User: What surface does this nanobody cover on its target, an OB-fold domain-containing protein from Actinomycetota?
Target: MWFTVEDDLTYLVGSRCADCGAYFFPPVAGGCRNPRCDGQDLQETRLSRRGTVWSYTNACYPPPAPFVAAEPYVPVTLAAVALAEEGLVVLGQVKDLTVDDLEVGMELELTSGPLADGPLVWMWGAAS
Starting nanobody: EVQLVESGGGLVQAGGSLRLSCVASGISLFNGFTAWYRQPPGNERDWVATIFSGGTVYADSVKGRFTVSRDNAKNTLYLQMNSLEPEDTATYYCWDKYSLIWGQGTLVTVSS

Here is the predicted structure of the unmutated complex.
């Protein structure tokens, strides 16, 4: 599971290399994925809960894991959200906002909820 | 071939200002995703600020005092540091997301 919910707050879980400090999402197994680093100590870590919209679109195809798509797939609003501290860009579906509501530079916050009758999923939502 | 070179560090008294530069070669900073980090003596590296197409984001400890800017013609990232405090003493590094390159760092010492 690449996210957790604690005290009603949703967190993404990534990896951080103990040697070079690079962050990864989804979490990685084995060695560091930085081509300039031979580190083998990848620590599980919670990522920033808020981020800044880098780009957004309506997705006509489901994003790759860790995104969990509905079955059958219905196009969703997606945002690529920059986690400034981690230097990551995390793509996810956007809850209750459309492309008309979004703009580059806007702040979004992690949330979670059930996908229809399916599993709990994480999403980007309006920042409180 | 790809390099980030920081400069502009030095000794400054509390309340003073410095401007750091990070000159890139072998990559373009235009539409880049670049950041400043700092490592205080004997401590882990801390995030300072990030600039990308969506804007600029600052660590809480530097908001209102530090400003990141970019000069695309000179392929240079700047960090303007105002109202410096002794706690800002650190080696400052620039970092590029796409190349995963760090600069060599430039030392800033803030005396009381």
């Amino acid at each position: 599971m690449w996210f957790t919910v604690e005290d009603d707050l949703t967190y993404l879980v990534g990896s951080r290399c103990a040697d070079c400090g690079a962050y990864f999402f989804p979490p990685v197994a084995g060695g560091c994925r930085n081509p300039r680093c031979d580190g083998q100590d990848l620590q599980e870590t919670r990522l920033s809960r808020r981020g800044t919209v880098w780009s957004y679109t309506n997705a006509c195809y489901p994003p790759p894991a860790p995104f969990v798509a509905a079955e059958p797939y219905v196009p969703v609003t997606l945002a690529a959200v920059a986690l400034a501290e981690e230097g990551l860009v995390v793509l996810g579906q956007v809850k209750d906002l459309t492309v008309d509501d979004l703009e580059v530079g806007m702040e979004l916050e992690l949330t979670s909820g059930p996908l229809a009758d399916g599993p709990l999923v994480w999403m980007w939502g309006a920042a409180s | 071939e790809v390099q980030l070179v920081e400069s502009g560090g030095g000794l400054v008294q509390a309340g003073g200002s410095l401007r750091l530069s990070c000159v890139a070669s072998g990559i373009s900073l235009f539409n880049g995703f670049t950041a400043w980090y700092r490592q205080p003596p004997g401590n882990e590296r801390d995030w300072v600020a990030t600039i990308f197409s969506g804007g600029t984001v600052y660590a809480d400890s530097v908001k209102g005092r530090f400003t990141v800017s970019r000069d695309n013609a000179k392929n240079t990232l700047y960090l303007q540091m105002n109202s410096l405090e002794p706690e800002d003493t650190a080696t400052y590094y620039c970092w590029d997301k796409y190349s995963l390159i760090w600069g060599q760092g430039t030392l800033v010492t803030v005396s009381s």

Expert: It covers a patch of strands bearing target T52, W54, A82, G87 and V89, the loop around A84 and E85, and another loop carrying N34 and R36. All three CDRs take part, along with framework Y37 and W47, which hydrogen-bond to the target backbone at E85 and A84. Numbering is sequential along each chain rather than by an antibody scheme.

All structures and binding effects here are computed, not measured, and may be mistaken. Each mutant is compared with the template, the best design up to that point.

User: What does K97Q in CDR3 do?

Expert: The mutant is predicted to bind far worse. Binder K97 hydrogen-bonds to the backbone of target G87, and with glutamine no reliable pose emerges. A shorter, neutral side chain may serve that bond less well.

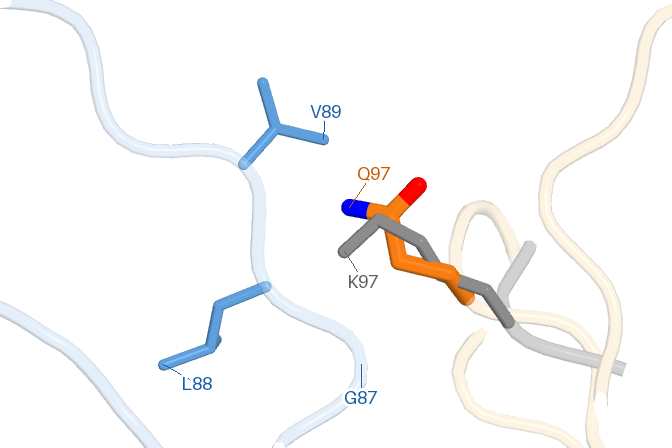
K97Q near target G87, L88 and V89, with the old side chain gray, the new one orange and target residues blue. In every panel, a dashed line is a polar contact in that particular model; the text goes by what most predictions agree on, which may be fewer bonds.

User: And T50I, in CDR2?

Expert: Predicted affinity is much lower. Binder T50 rests against target A84 and hydrogen-bonds to its backbone, whereas the mutant has no trustworthy placement. Isoleucine removes the hydroxyl and adds bulk, and either could upset a close fit.

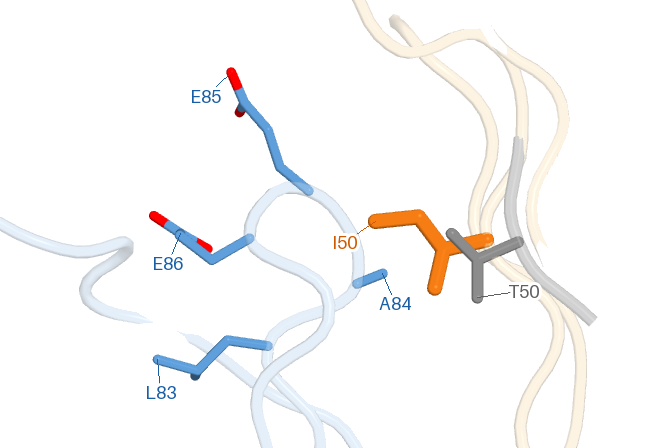
T50I, overlaid on the template pose, beside target L83 through E86.

User: How does Y98R in CDR3 fare?

Expert: It is expected to enhance affinity, and becomes the template. Binder Y98 lies against target W54, while arginine finds no lasting partner. The contacts do not explain the gain, but the tyrosine is evidently dispensable.

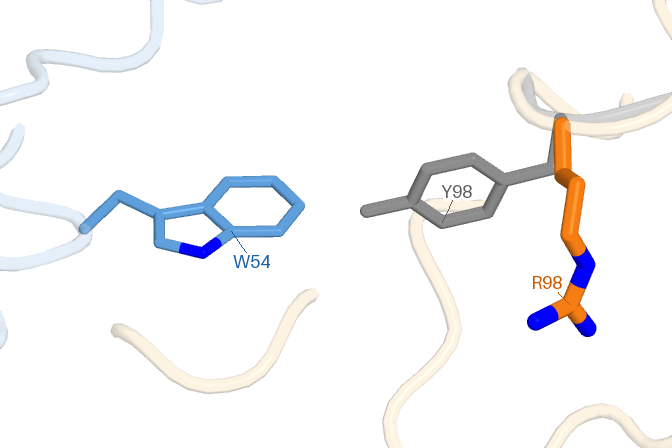
Y98R with target W54.

User: What about F52L and S53G in CDR2, with S99N in CDR3?

Expert: The modelled interaction gets much weaker. In the template, binder F52 sits against target T52, W54 and A82, binder S53 now only grazes target W54 and V104, and the backbone of binder S99 bonds to target R36. The mutant cannot be placed with confidence. Losing the broad aromatic ring is a plausible cause, though it is not tested alone.

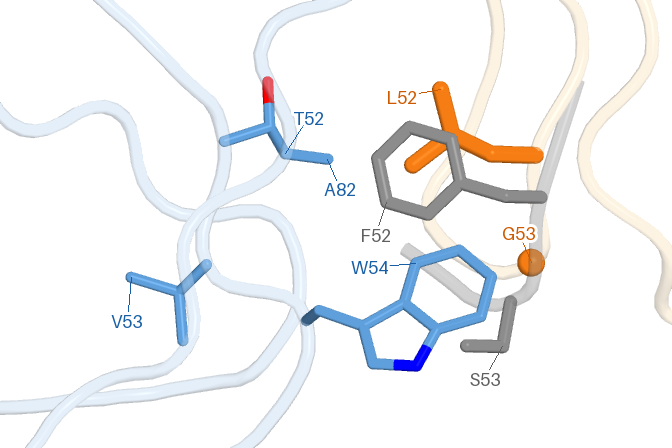
F52L and S53G near target T52, V53, W54 and A82.

User: Suppose T50L and V57L in CDR2 are combined with K97I?

Expert: That mutant is far inferior by the score. Binder T50 and V57 both touch target A84, and binder K97 contacts and bonds to target G87. The substitutions add bulk around A84 and remove the polar side chains at 50 and 97, and no dependable pose remains. Crowding and lost hydrogen bonds could both contribute.

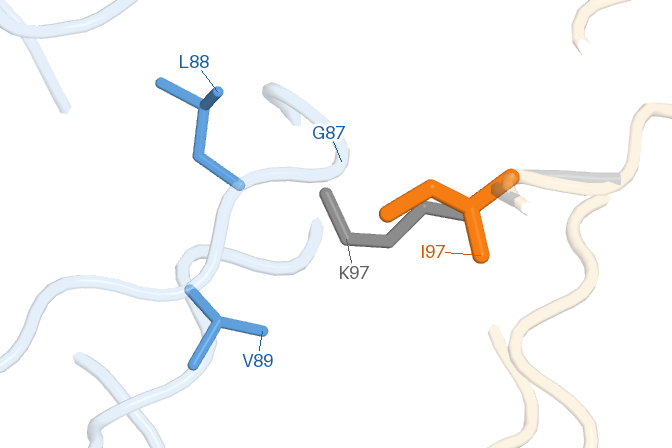
K97I, overlaid on the template pose, by target G87, L88 and V89.

User: What happens with F33Y in CDR1, plus S53T and V57F?

Expert: Predicted affinity drops sharply, and the pose becomes uncertain. Binder F33 covers target A82, G87 and V89, a nonpolar patch that may not welcome a tyrosine hydroxyl. Threonine adds a branch where binder S53 skims target W54, and phenylalanine is much larger than the valine beside target A84. Their effects cannot be separated.

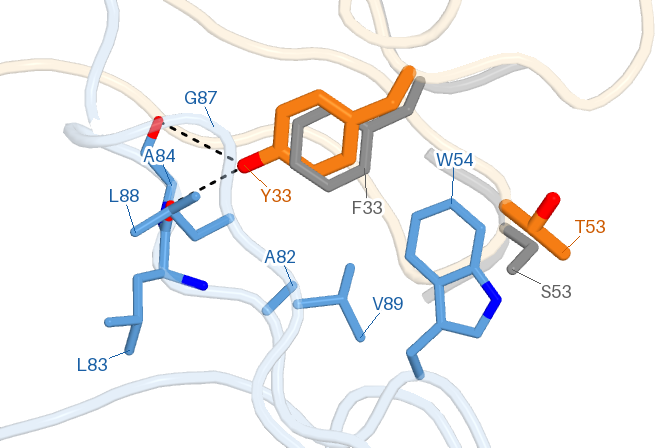
F33Y and S53T near target W54, A82, A84, G87 and V89.

User: And G55I in CDR2, with K97R and S99D?

Expert: This mutant is predicted to bind better and takes over as the template. Where glycine had no stable contact, binder I55 reaches target T52, V104 and G105. Binder R97 keeps the bond to the target G87 backbone and leans on V89. Binder D99 retains the backbone bond to target R36 and adds a salt bridge, pairing opposite charges. Nearby, binder L100 gains contact with target F24 and a backbone bond to N34. Any of these may contribute.

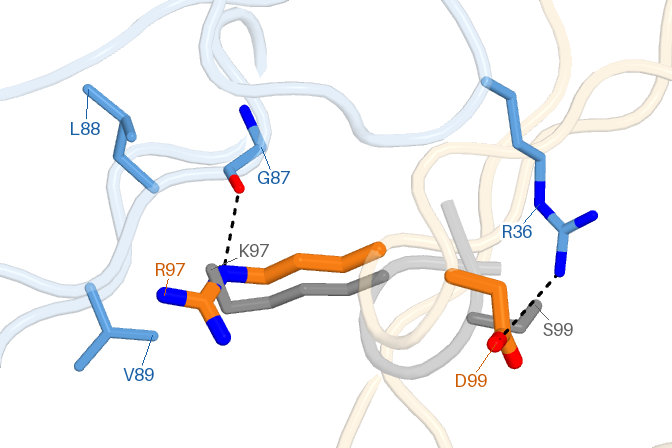
K97R and S99D with target R36, G87, L88 and V89.

User: What does T50F do on this template?

Expert: It is expected to reduce affinity greatly. Threonine's packing and hydrogen bond at target A84 give way to an unresolved pose. As with isoleucine, a larger side chain lacking a hydroxyl seems ill suited to this stretch of backbone.

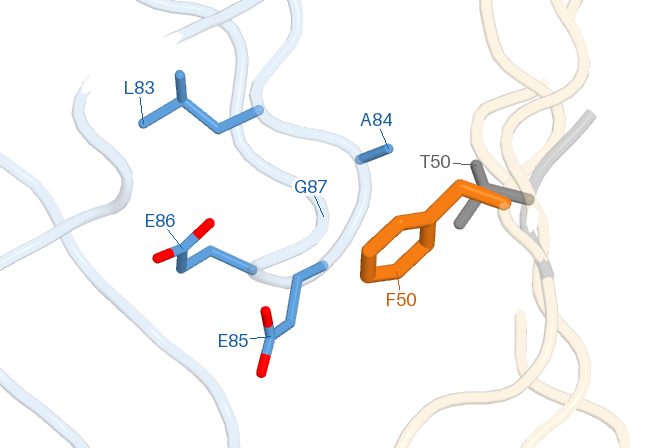
T50F, overlaid on the template pose, beside target L83 through G87.

User: How about F33L and T50S, with L100T in CDR3?

Expert: The mutant is predicted to bind much worse, with no convincing pose. In the template, binder F33 spans target W54, A82, G87 and V89, binder T50 holds target A84, and binder L100 nestles against target F24 and N34. Serine keeps a hydroxyl, but every substitution trims nonpolar surface, so the combined packing loss may be responsible.

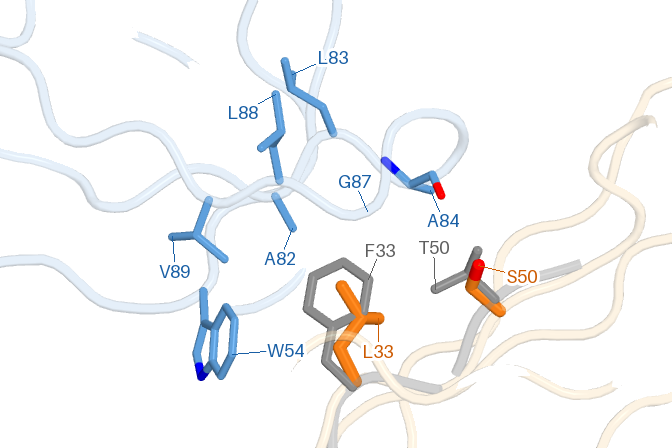
F33L and T50S, overlaid on the template pose, near target W54, A82, A84, G87 and V89.

User: What comes of F33P and T34L in CDR1, together with I55L?

Expert: The modelled interaction gets stronger, making this the template. The binder shifts on the target. Its P33 only brushes target G87, and its F52 leaves target T52 for A84, G87 and V89, partly taking over the patch that F33 covered. Binder L55 lies on target T52 and W54, giving up V104 and G105, while position 34 has no persistent contact before or after.

In CDR3, binder W95 loses target G87, and the hydrogen bond from binder R97 moves from the G87 backbone to that of target Y23. The new arrangement may fit better overall, but no single substitution can be credited.

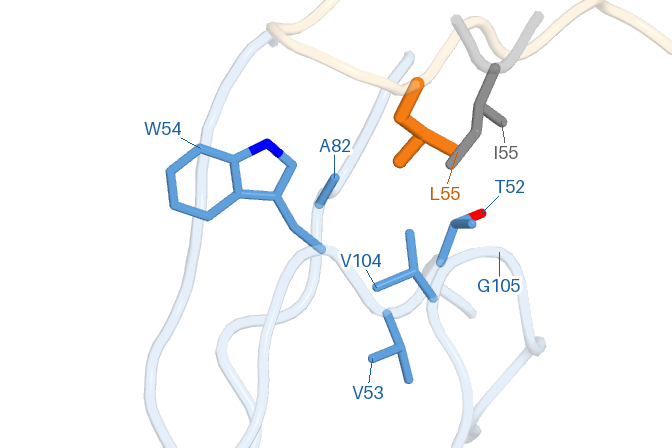
I55L among target T52, W54, A82, V104 and G105.

User: What about I27L in CDR1, with T50S and L55V?

Expert: Predicted affinity is far lower. Binder position 27 loses a glancing contact with target R36. Binder S50 still bonds to the target A84 backbone but no longer packs there, and the shorter V55 keeps target T52 without reaching W54. Binder P33 settles onto target G87, yet binder W47 loses its hold on A84, and binder S53 its backbone bond to W54. Smaller side chains may loosen both sites, so a hydroxyl at 50 may not be enough.

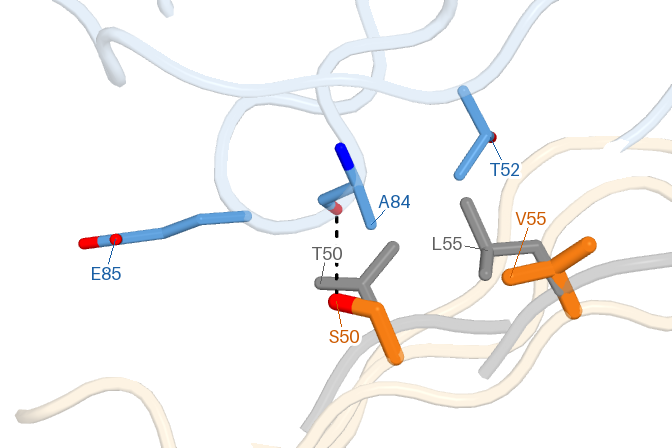
L55V and T50S, with the template overlaid on the mutant pose, near target T52, A84 and E85.

User: And P33R alone?

Expert: By the score it is far inferior. Where proline hardly touches target G87, arginine bonds to that backbone and contacts target V89. However, binder W47 loses its bond to target A84, binder F52 its packing there, and binder S53 its bond to target W54. The long side chain apparently gains local contacts at the expense of the wider fit.

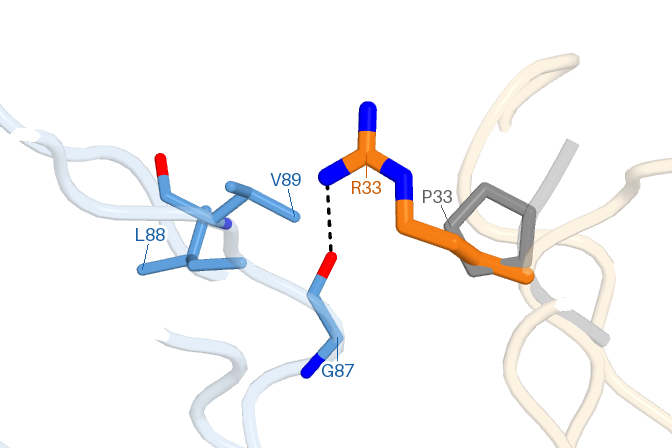
P33R by target G87, L88 and V89.

User: How do I27L, S53Q and L55P fare together?

Expert: They are expected to reduce affinity substantially, and no pose is well supported. In the template, binder I27 has little contact with target R36, but the S53 backbone bonds to target W54 and L55 covers target T52 and W54. Proline restricts the backbone and glutamine adds length, so CDR2 may lose the shape those contacts need.

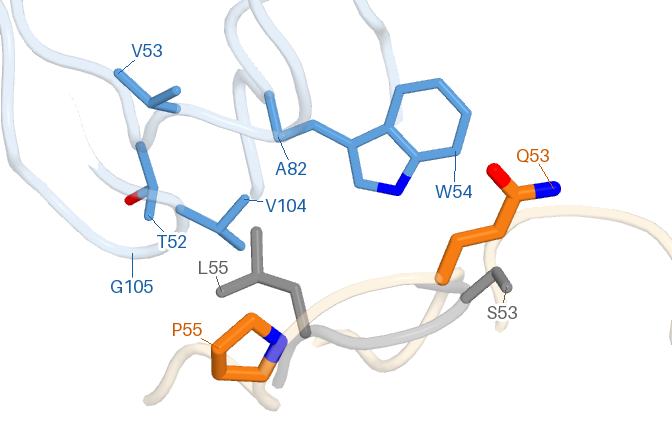
L55P and S53Q, overlaid on the template pose, near target T52, W54, A82 and V104.

User: What of S53G, R97Q and D99N?

Expert: The modelled interaction becomes far weaker. Binder G53 no longer bonds to target W54, and binder V57 loses target T52. Yet Q97 reproduces arginine's contacts with target Y23 and G87, and N99 keeps the backbone bond to target R36, where this template already lacks the salt bridge. A more flexible CDR2 or the removed charges could matter, but the contacts only partly explain so large a drop.

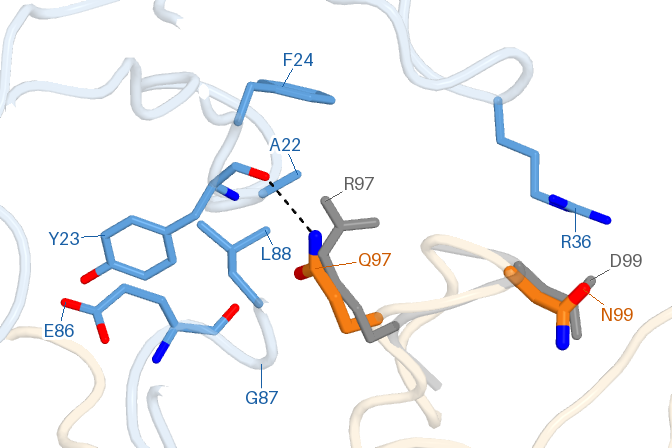
R97Q and D99N near target Y23, F24, R36 and G87.

User: And G54V in CDR2, with R97N and L100I?

Expert: This mutant is predicted to bind far worse and has no credible pose. Binder G54 just skirts target V104, and valine may strain the loop there. Asparagine may be too short to reach target Y23 and G87 as R97 does, while isoleucine's branching could disturb the fit of binder L100 against target F24 and N34. The cause remains open.

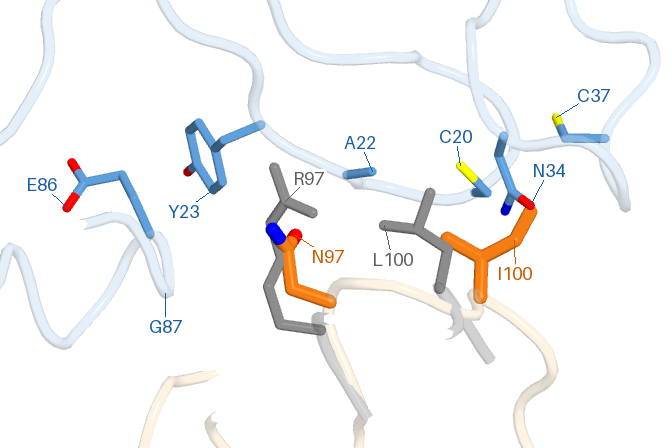
L100I and R97N, overlaid on the template pose, near target A22, Y23, N34 and G87.

User: What do S28T in CDR1, S53G and L55I do?

Expert: Predicted affinity is lower. Binder position 28 makes no steady contact either way. Binder G53 loses the backbone bond to target W54, and I55 trades W54 for target V104 while keeping T52. Binder F52 moves from target G87 and V89 onto W54, and binder V57 leaves target T52. Binder P33 gains packing on target G87 and R97 a bond to its backbone. This resembles a partial return to the earlier arrangement, which may suit these residues less well.

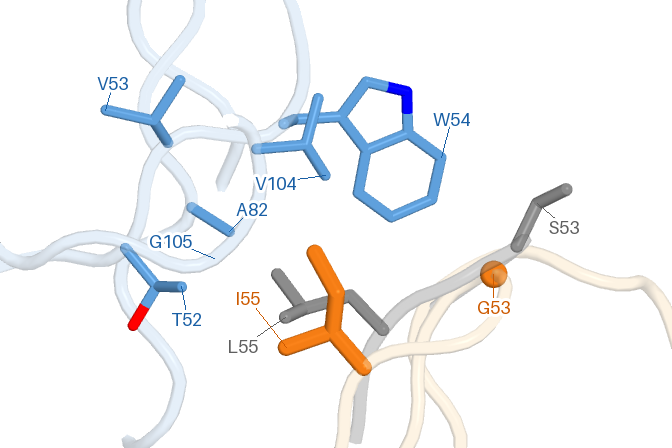
L55I and S53G near target T52, W54, A82 and V104.

User: Which design comes out best, and what does this target want?

Expert: The best carries F33P, T34L, G55L, K97R, Y98R and S99D. It is predicted to bind far better than the starting nanobody, with moderate confidence in the modelled interface.
Final nanobody: EVQLVESGGGLVQAGGSLRLSCVASGISLFNGPLAWYRQPPGNERDWVATIFSGLTVYADSVKGRFTVSRDNAKNTLYLQMNSLEPEDTATYYCWDRRDLIWGQGTLVTVSS

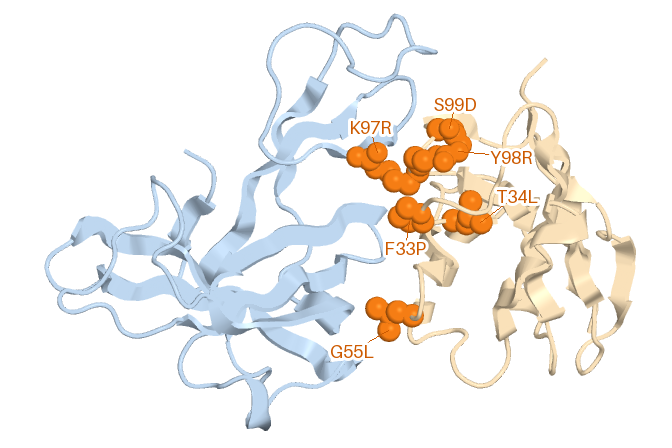
The whole final complex, with the target pale blue, the binder pale orange and side chains that differ from the start as orange spheres.

The predictions favor a binder that grips the target's exposed backbone. Framework Y37 bonds to target E85, framework W102 to target C20, and binder W47 and T50 to target A84. Threonine, small but able to both bond and pack, is preferred at 50.

They also favor nonpolar cover, with aromatic binder F52 over target A82, A84, G87 and V89, leucine at 55 on target T52 and W54, and valine at 57 on target T52 and A84. Binder S53 adds a backbone bond to target W54. In CDR3, the favored set is W95 on target A22, a long basic residue at 97 reaching target Y23 and G87, arginine over tyrosine at 98, aspartate at 99 beside target R36, and leucine at 100 against target F24 and N34.

The predictions argue against bulky hydrophobic residues at binder position 50, glutamine at 97, and arginine in place of P33. Serine at 50 and glycine at 53 also accompany predicted losses, though only in combination with other substitutions.